# Mutating a nanobody against a GNAT acetyltransferase

The target is a GNAT-family acetyltransferase from Gammaproteobacteria. The site centers on a helix and the loop that follows it, together with residues near the amino terminus.

Target sequence: MPYQPIFELTHNHTLELLALYRKQWWSTSRTLEQTQLCIENSTLCVGIVNEEQQLIGFARVLSDKVFKALIFDVIVDSDYQGQGISTLNLDCIKTHPSLARVQHFELYCLPDMFDFYRKQGFSDEVSGVKLMRLTNPILDNK

Starting nanobody: DVQLVESGGGLVQPGGSLRLSCAASESISGSDNMAWYRQGPGEQRELVAVIIPHGVTMYADSVKGRFTISRDNAKNMVYLLMSNLRPEDTAVYYCNRPKRSPWGQGTQVTVSS

All structures and binding outcomes described here come from computation, and none has been measured. Residues are numbered sequentially along each chain, not by an antibody scheme.

In the starting design, which is the first running best, the nanobody's CDR2 loop lays Ile52 against the target helix and Met58 against its end. Asn33 in CDR1 hydrogen-bonds to target Asp91, while framework residues Gln44, Arg45 and Leu47 meet the target loop bearing Pro97, Ala100 and Arg101.

## Mutant 1: I52L/P98K/K99R

I52L/P98K/K99R is computed to be unfavorable. In the running best, nanobody Ile52 rests on target Leu88, Asp91, Cys92 and Thr95, while CDR3 residues Pro98 and Lys99 meet target Thr95 and Phe105, respectively. The mutant cannot be placed reliably on the target, and the loss cannot be assigned to any one mutation.

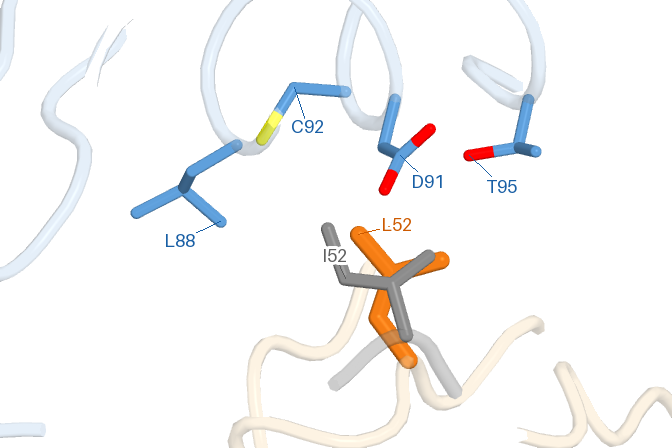
I52L is shown near target Leu88, Asp91, Cys92 and Thr95, with the old side chain gray, the new one orange and target residues blue. Dashes in these pictures mark polar contacts in a single prediction; a bond that most other predictions lack is treated as absent in the text.

## Mutant 2: P98Q

P98Q alone is expected to reduce affinity. The nanobody's proline lies against target Thr95, whereas glutamine yields no dependable model of the complex. A longer, flexible, polar side chain may be a poor substitute for this compact nonpolar contact.

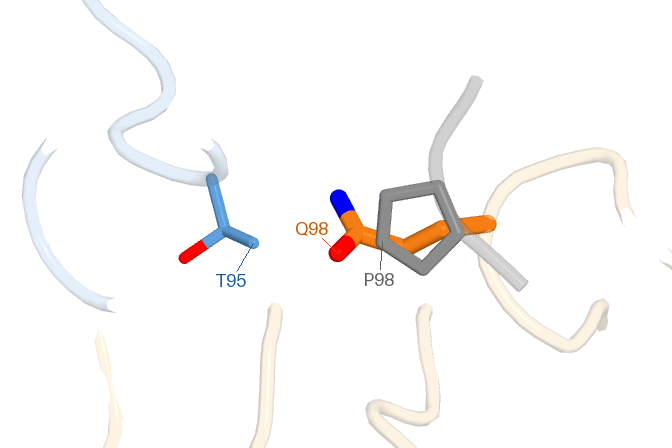
P98Q is shown beside target Thr95.

## Mutant 3: V50W/V56K/Y59W

V50W/V56K/Y59W is computed to be strongly unfavorable. In the original CDR2, Val50 contacts target Thr95, Val56 contacts target Pro5, and Tyr59 grazes target Pro97. Two bulky rings and a new charge could disrupt this surface, but the mutant's placement is too uncertain to show how.

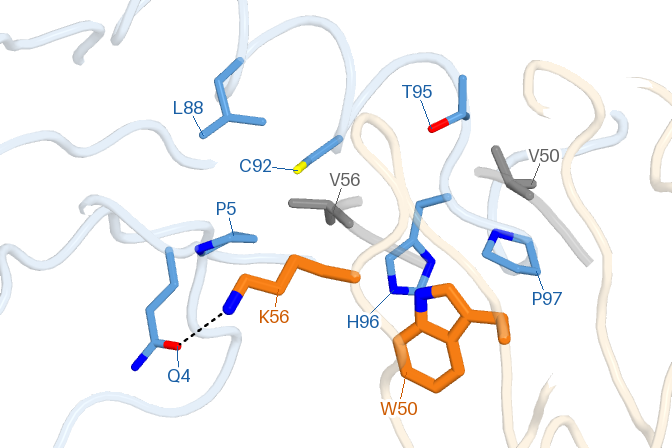
V56K and V50W appear with target residues including Pro5, Thr95 and Pro97.

## Mutant 4: N33R

Predicted affinity is about unchanged by N33R. Nanobody Asn33 hydrogen-bonds to target Asp91 and touches Thr95; arginine instead forms a salt bridge with Asp91 but approaches the target's positive Lys94. Contacts from nanobody Ile52, Pro98 and Lys99 to target Leu88, Thr95 and Phe105, respectively, also disappear. Gains and losses plausibly cancel, and the mutation is not kept.

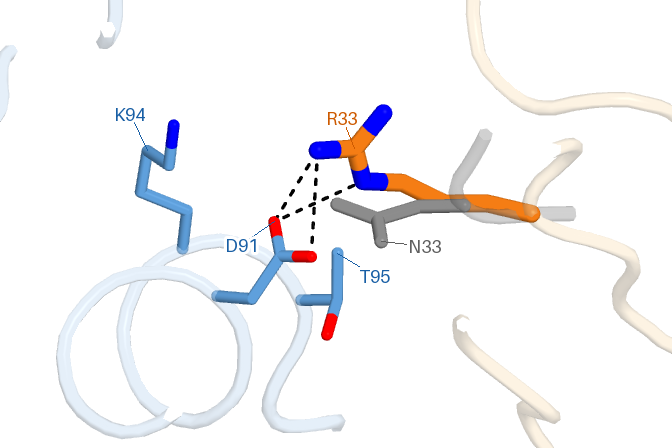
N33R is drawn with target Asp91, Lys94 and Thr95.

## Mutant 5: V56N

V56N is expected to reduce affinity sharply. Nanobody Val56 sits against the nonpolar ring of target Pro5. Asparagine is similar in size but polar, so lost hydrophobic contact is a likely cause, although no trustworthy complex emerges to confirm it.

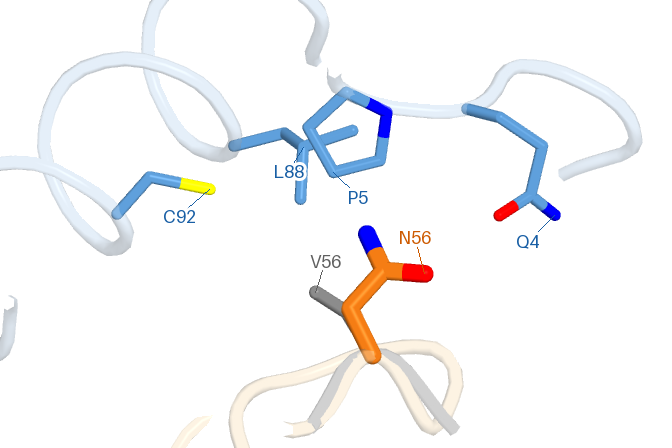
V56N is overlaid on the earlier design's pose, near target Gln4, Pro5, Leu88 and Cys92.

## Mutant 6: I52F/P53V/P98T

The combination I52F/P53V/P98T is computed to be unfavorable. It enlarges nanobody Ile52 against the helix and removes two prolines: Pro53, which skims target Leu88 and Asp91, and Pro98, which meets target Thr95. Crowding or looser loops could be responsible, but the new contacts are uncertain. The starting design remains the running best.

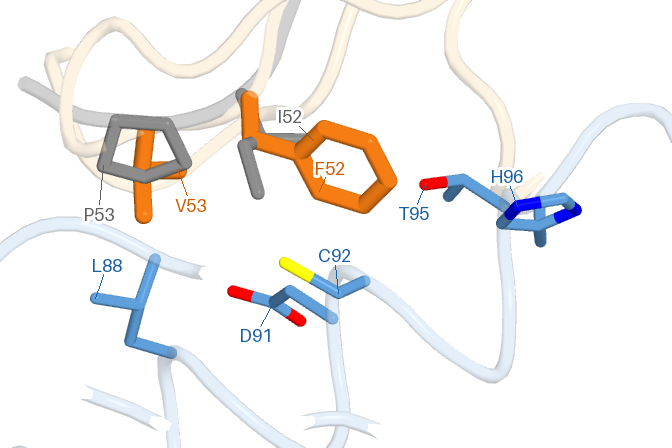
I52F and P53V are overlaid on the earlier design's pose, near target Leu88, Asp91, Cys92, Thr95 and His96.

## Mutant 7: S29T/G30D/H54Y

S29T/G30D/H54Y is expected to enhance affinity and becomes the running best. In CDR2, His54 touches target Met1 and hydrogen-bonds to its backbone. Tyrosine gives up that bond but covers both Met1 and Leu88, the latter no longer contacted by nanobody Ile52. Nanobody Lys99 also gains a hydrogen bond to the backbone of target Lys94. CDR1 positions 29 and 30 make no persistent contact before or after, so the larger ring is a plausible explanation, though its effect is not isolated.

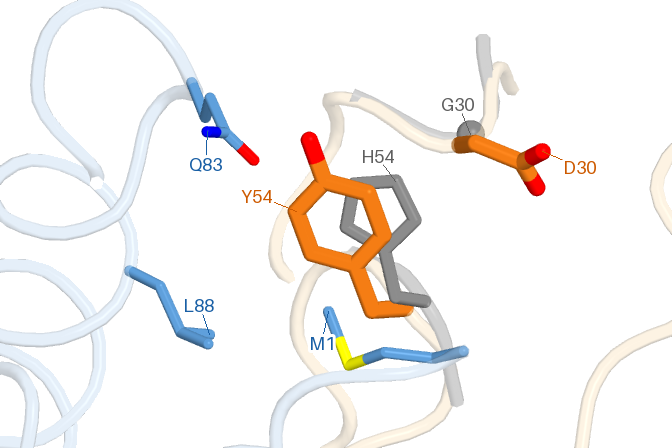
H54Y and G30D appear with target Met1, Gln83 and Leu88.

## Mutant 8: R100S

R100S is computed to be roughly neutral. Neither arginine nor serine at this CDR3 position keeps in contact with the target, which is consistent with the outcome. The running best retains Arg100.

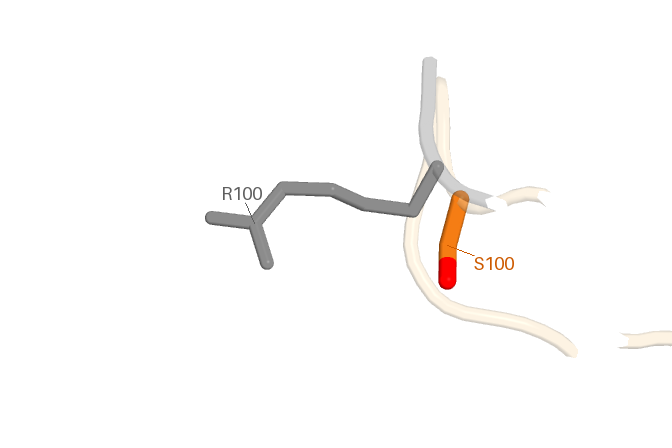
R100S is shown with no target residue close enough to draw.

## Mutant 9: S31L/I52L/Y54R

A large reduction in affinity is expected from S31L/I52L/Y54R, and it is set aside. Nanobody Ser31 has no lasting contact, but Ile52 rests on target Asp91, Cys92 and Thr95, and Tyr54 on target Met1 and Leu88. Altered branching at 52 or a charge at 54 might spoil this packing; without a reliable complex, the causes remain unresolved.

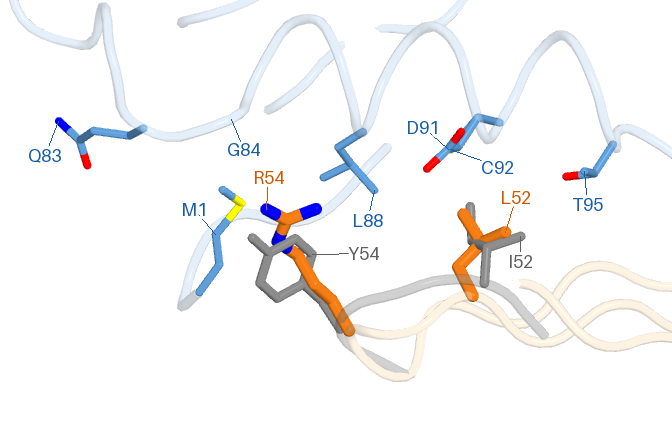
I52L and Y54R appear with target residues including Met1, Leu88, Cys92 and Thr95.

## Mutant 10: I52F

On its own, I52F is computed to be strongly unfavorable. Nanobody Ile52 fits against target Asp91, Cys92 and Thr95, while the phenylalanine mutant finds no convincing placement. The space against the helix probably suits a branched aliphatic side chain better than a broad, rigid ring. Isoleucine stays.

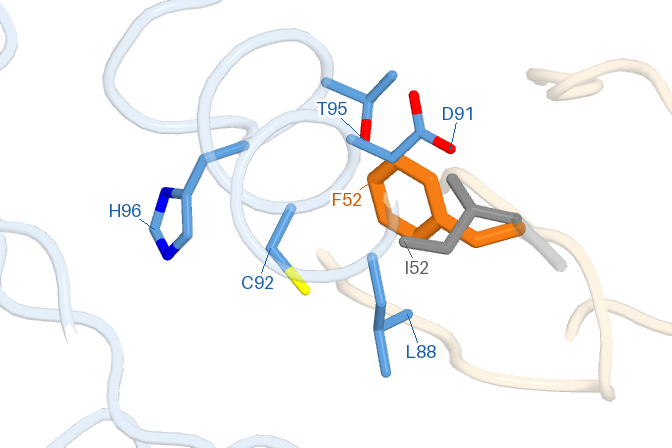
I52F is overlaid on the earlier design's pose, near target Leu88, Asp91, Cys92, Thr95 and His96.

## Mutant 11: S31D/N33R/G55N

S31D/N33R/G55N is computed to be favorable, and all three mutations are carried forward. In the preceding design, nanobody Asn33 only leans on target Thr95; arginine forms a salt bridge with target Asp91, this time without a close approach to Lys94. Nanobody positions 31 and 55 remain without stable contacts. Elsewhere, nanobody Val50 gains contact with target Pro97, while Pro98 leaves target Thr95 and Lys99 loses its hydrogen bond. Since N33R alone is neutral in the starting design, its value appears to depend on the surrounding sequence.

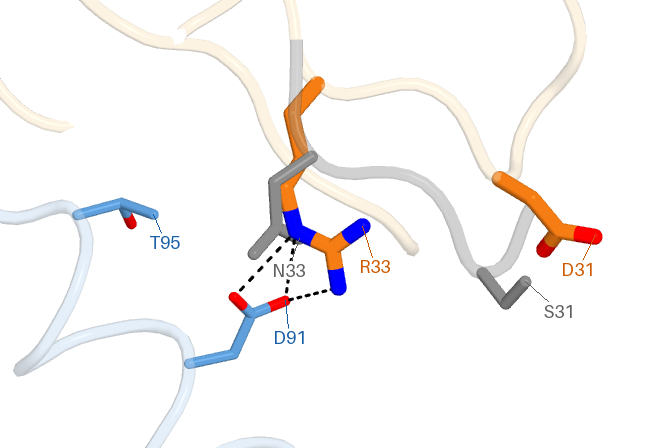
N33R and S31D are drawn with target Asp91 and Thr95.

## Mutant 12: P98V

P98V is expected to enhance affinity and joins the running best. Nanobody Pro98 no longer holds a contact in this background, and valine restores packing against target Thr95. Together with P98Q, this suggests a preference for a compact nonpolar side chain, although the two are tested in different backgrounds.

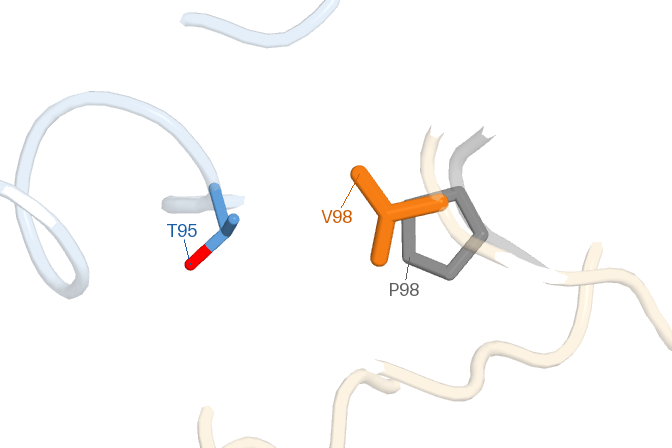
P98V is shown beside target Thr95.

## Mutant 13: I52L/Y54F/M58A

I52L/Y54F/M58A is computed to be highly unfavorable and is not kept. Nanobody Met58 spans target Phe7, Cys92, Thr95, His96 and Pro97, a surface that alanine is probably too short to cover. However, the mutant also reshapes residue 52 against the helix and removes the hydroxyl of Tyr54. No reliable complex is obtained, and the three effects cannot be separated.

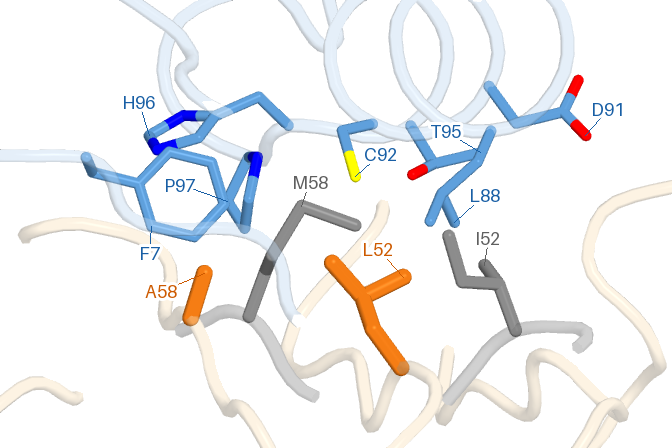
M58A and I52L appear with target residues including Phe7, Cys92, Thr95, His96 and Pro97.

## Mutant 14: R33N

The reversion R33N is expected to reduce affinity greatly. The nanobody loses its salt bridge and packing with target Asp91. Asparagine touches target Thr95 instead, and nanobody Lys99 regains its bond to the backbone of target Lys94, but these apparently do not compensate. This single mutation isolates the importance of Arg33 in the running best, which keeps it.

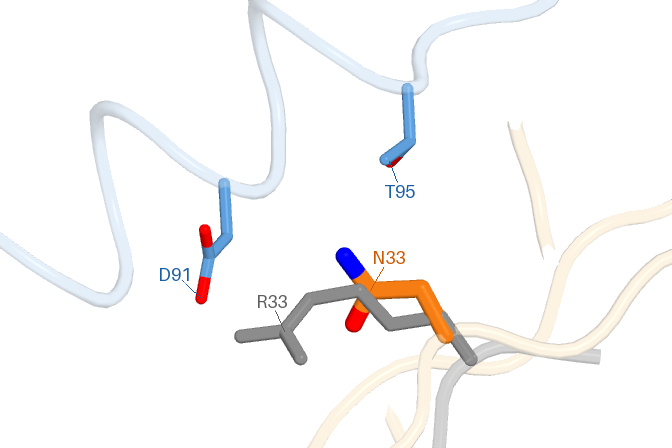
R33N is drawn with target Asp91 and Thr95.

## Mutant 15: R100S

In the current background, R100S is computed to be favorable and is adopted. Neither side chain contacts the target consistently, but neighboring nanobody Lys99 recovers its hydrogen bond to the backbone of target Lys94. Serine may let CDR3 settle differently. That bond is already present before mutant 8, which could explain why the same mutation is neutral there.

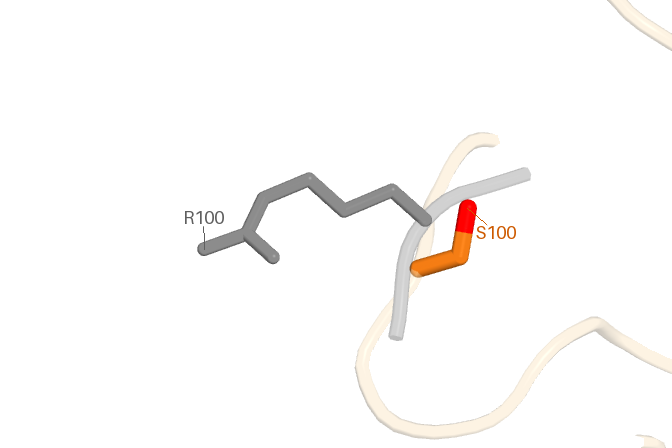
R100S is shown with no target residue within drawing range.

## Mutant 16: P53K/Y54E/Y59F

P53K/Y54E/Y59F is expected to reduce affinity substantially, leaving the running best unchanged. Nanobody Glu54 touches target Met1 and hydrogen-bonds to its backbone, but lacks the tyrosine's contact with Leu88. Nanobody positions 53 and 59 only brush the target before and after. Nanobody Arg33 gains contact with target Thr95 but nears the positive Lys94, whose backbone loses its bond from nanobody Lys99. Lost packing and charge repulsion may both contribute.

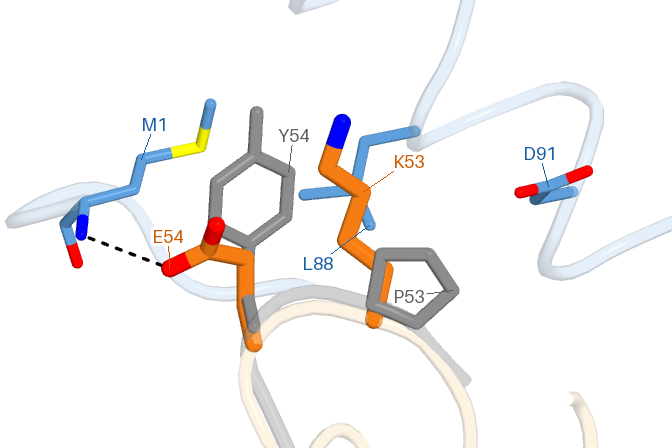
Y54E and P53K appear with target Met1, Leu88 and Asp91.

## The final design

The best design overall is mutant 15, which carries S29T/G30D/S31D/N33R/H54Y/G55N/P98V/R100S. It is computed to be far more favorable than the start, and its interface is modelled with confidence.

Final nanobody: DVQLVESGGGLVQPGGSLRLSCAASESITDDDRMAWYRQGPGEQRELVAVIIPYNVTMYADSVKGRFTISRDNAKNMVYLLMSNLRPEDTAVYYCNRVKSSPWGQGTQVTVSS

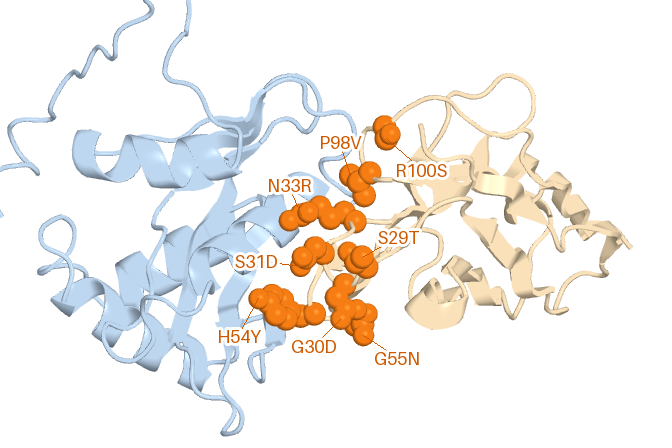
The whole final complex is shown with the target pale blue, the nanobody pale orange and side chains that differ from the start as orange spheres.

## What this target wants from a binder

The predictions favor a largely hydrophobic CDR2 surface: Ile52 against the target helix, Val56 on target Pro5, Val50 on target Pro97, and Met58 reaching from target Phe7 to the helix end. An aromatic Tyr54 covers target Met1 and Leu88. Single mutations support the choices at 52 and 56, whereas those at 50, 54 and 58 rest on contacts and combined mutations.

Around this core, the models favor nanobody Arg33 paired with target Asp91 and clear of Lys94, a compact Val98 on target Thr95, and Ser100 beside a Lys99 that bonds to the target backbone. The framework contacts persist but are untested: Gln44 and the Arg45 backbone hydrogen-bond to target Arg101, and Leu47 lies on target Pro97 and Ala100.

The predictions argue against a bulky ring at nanobody position 52, polar side chains at 56 or 98 and, less certainly, a charge at 54 or a shortened side chain at 58. They also favor retesting neutral mutations as the interface changes, since the computed value of both Arg33 and Ser100 depends on the rest of the sequence.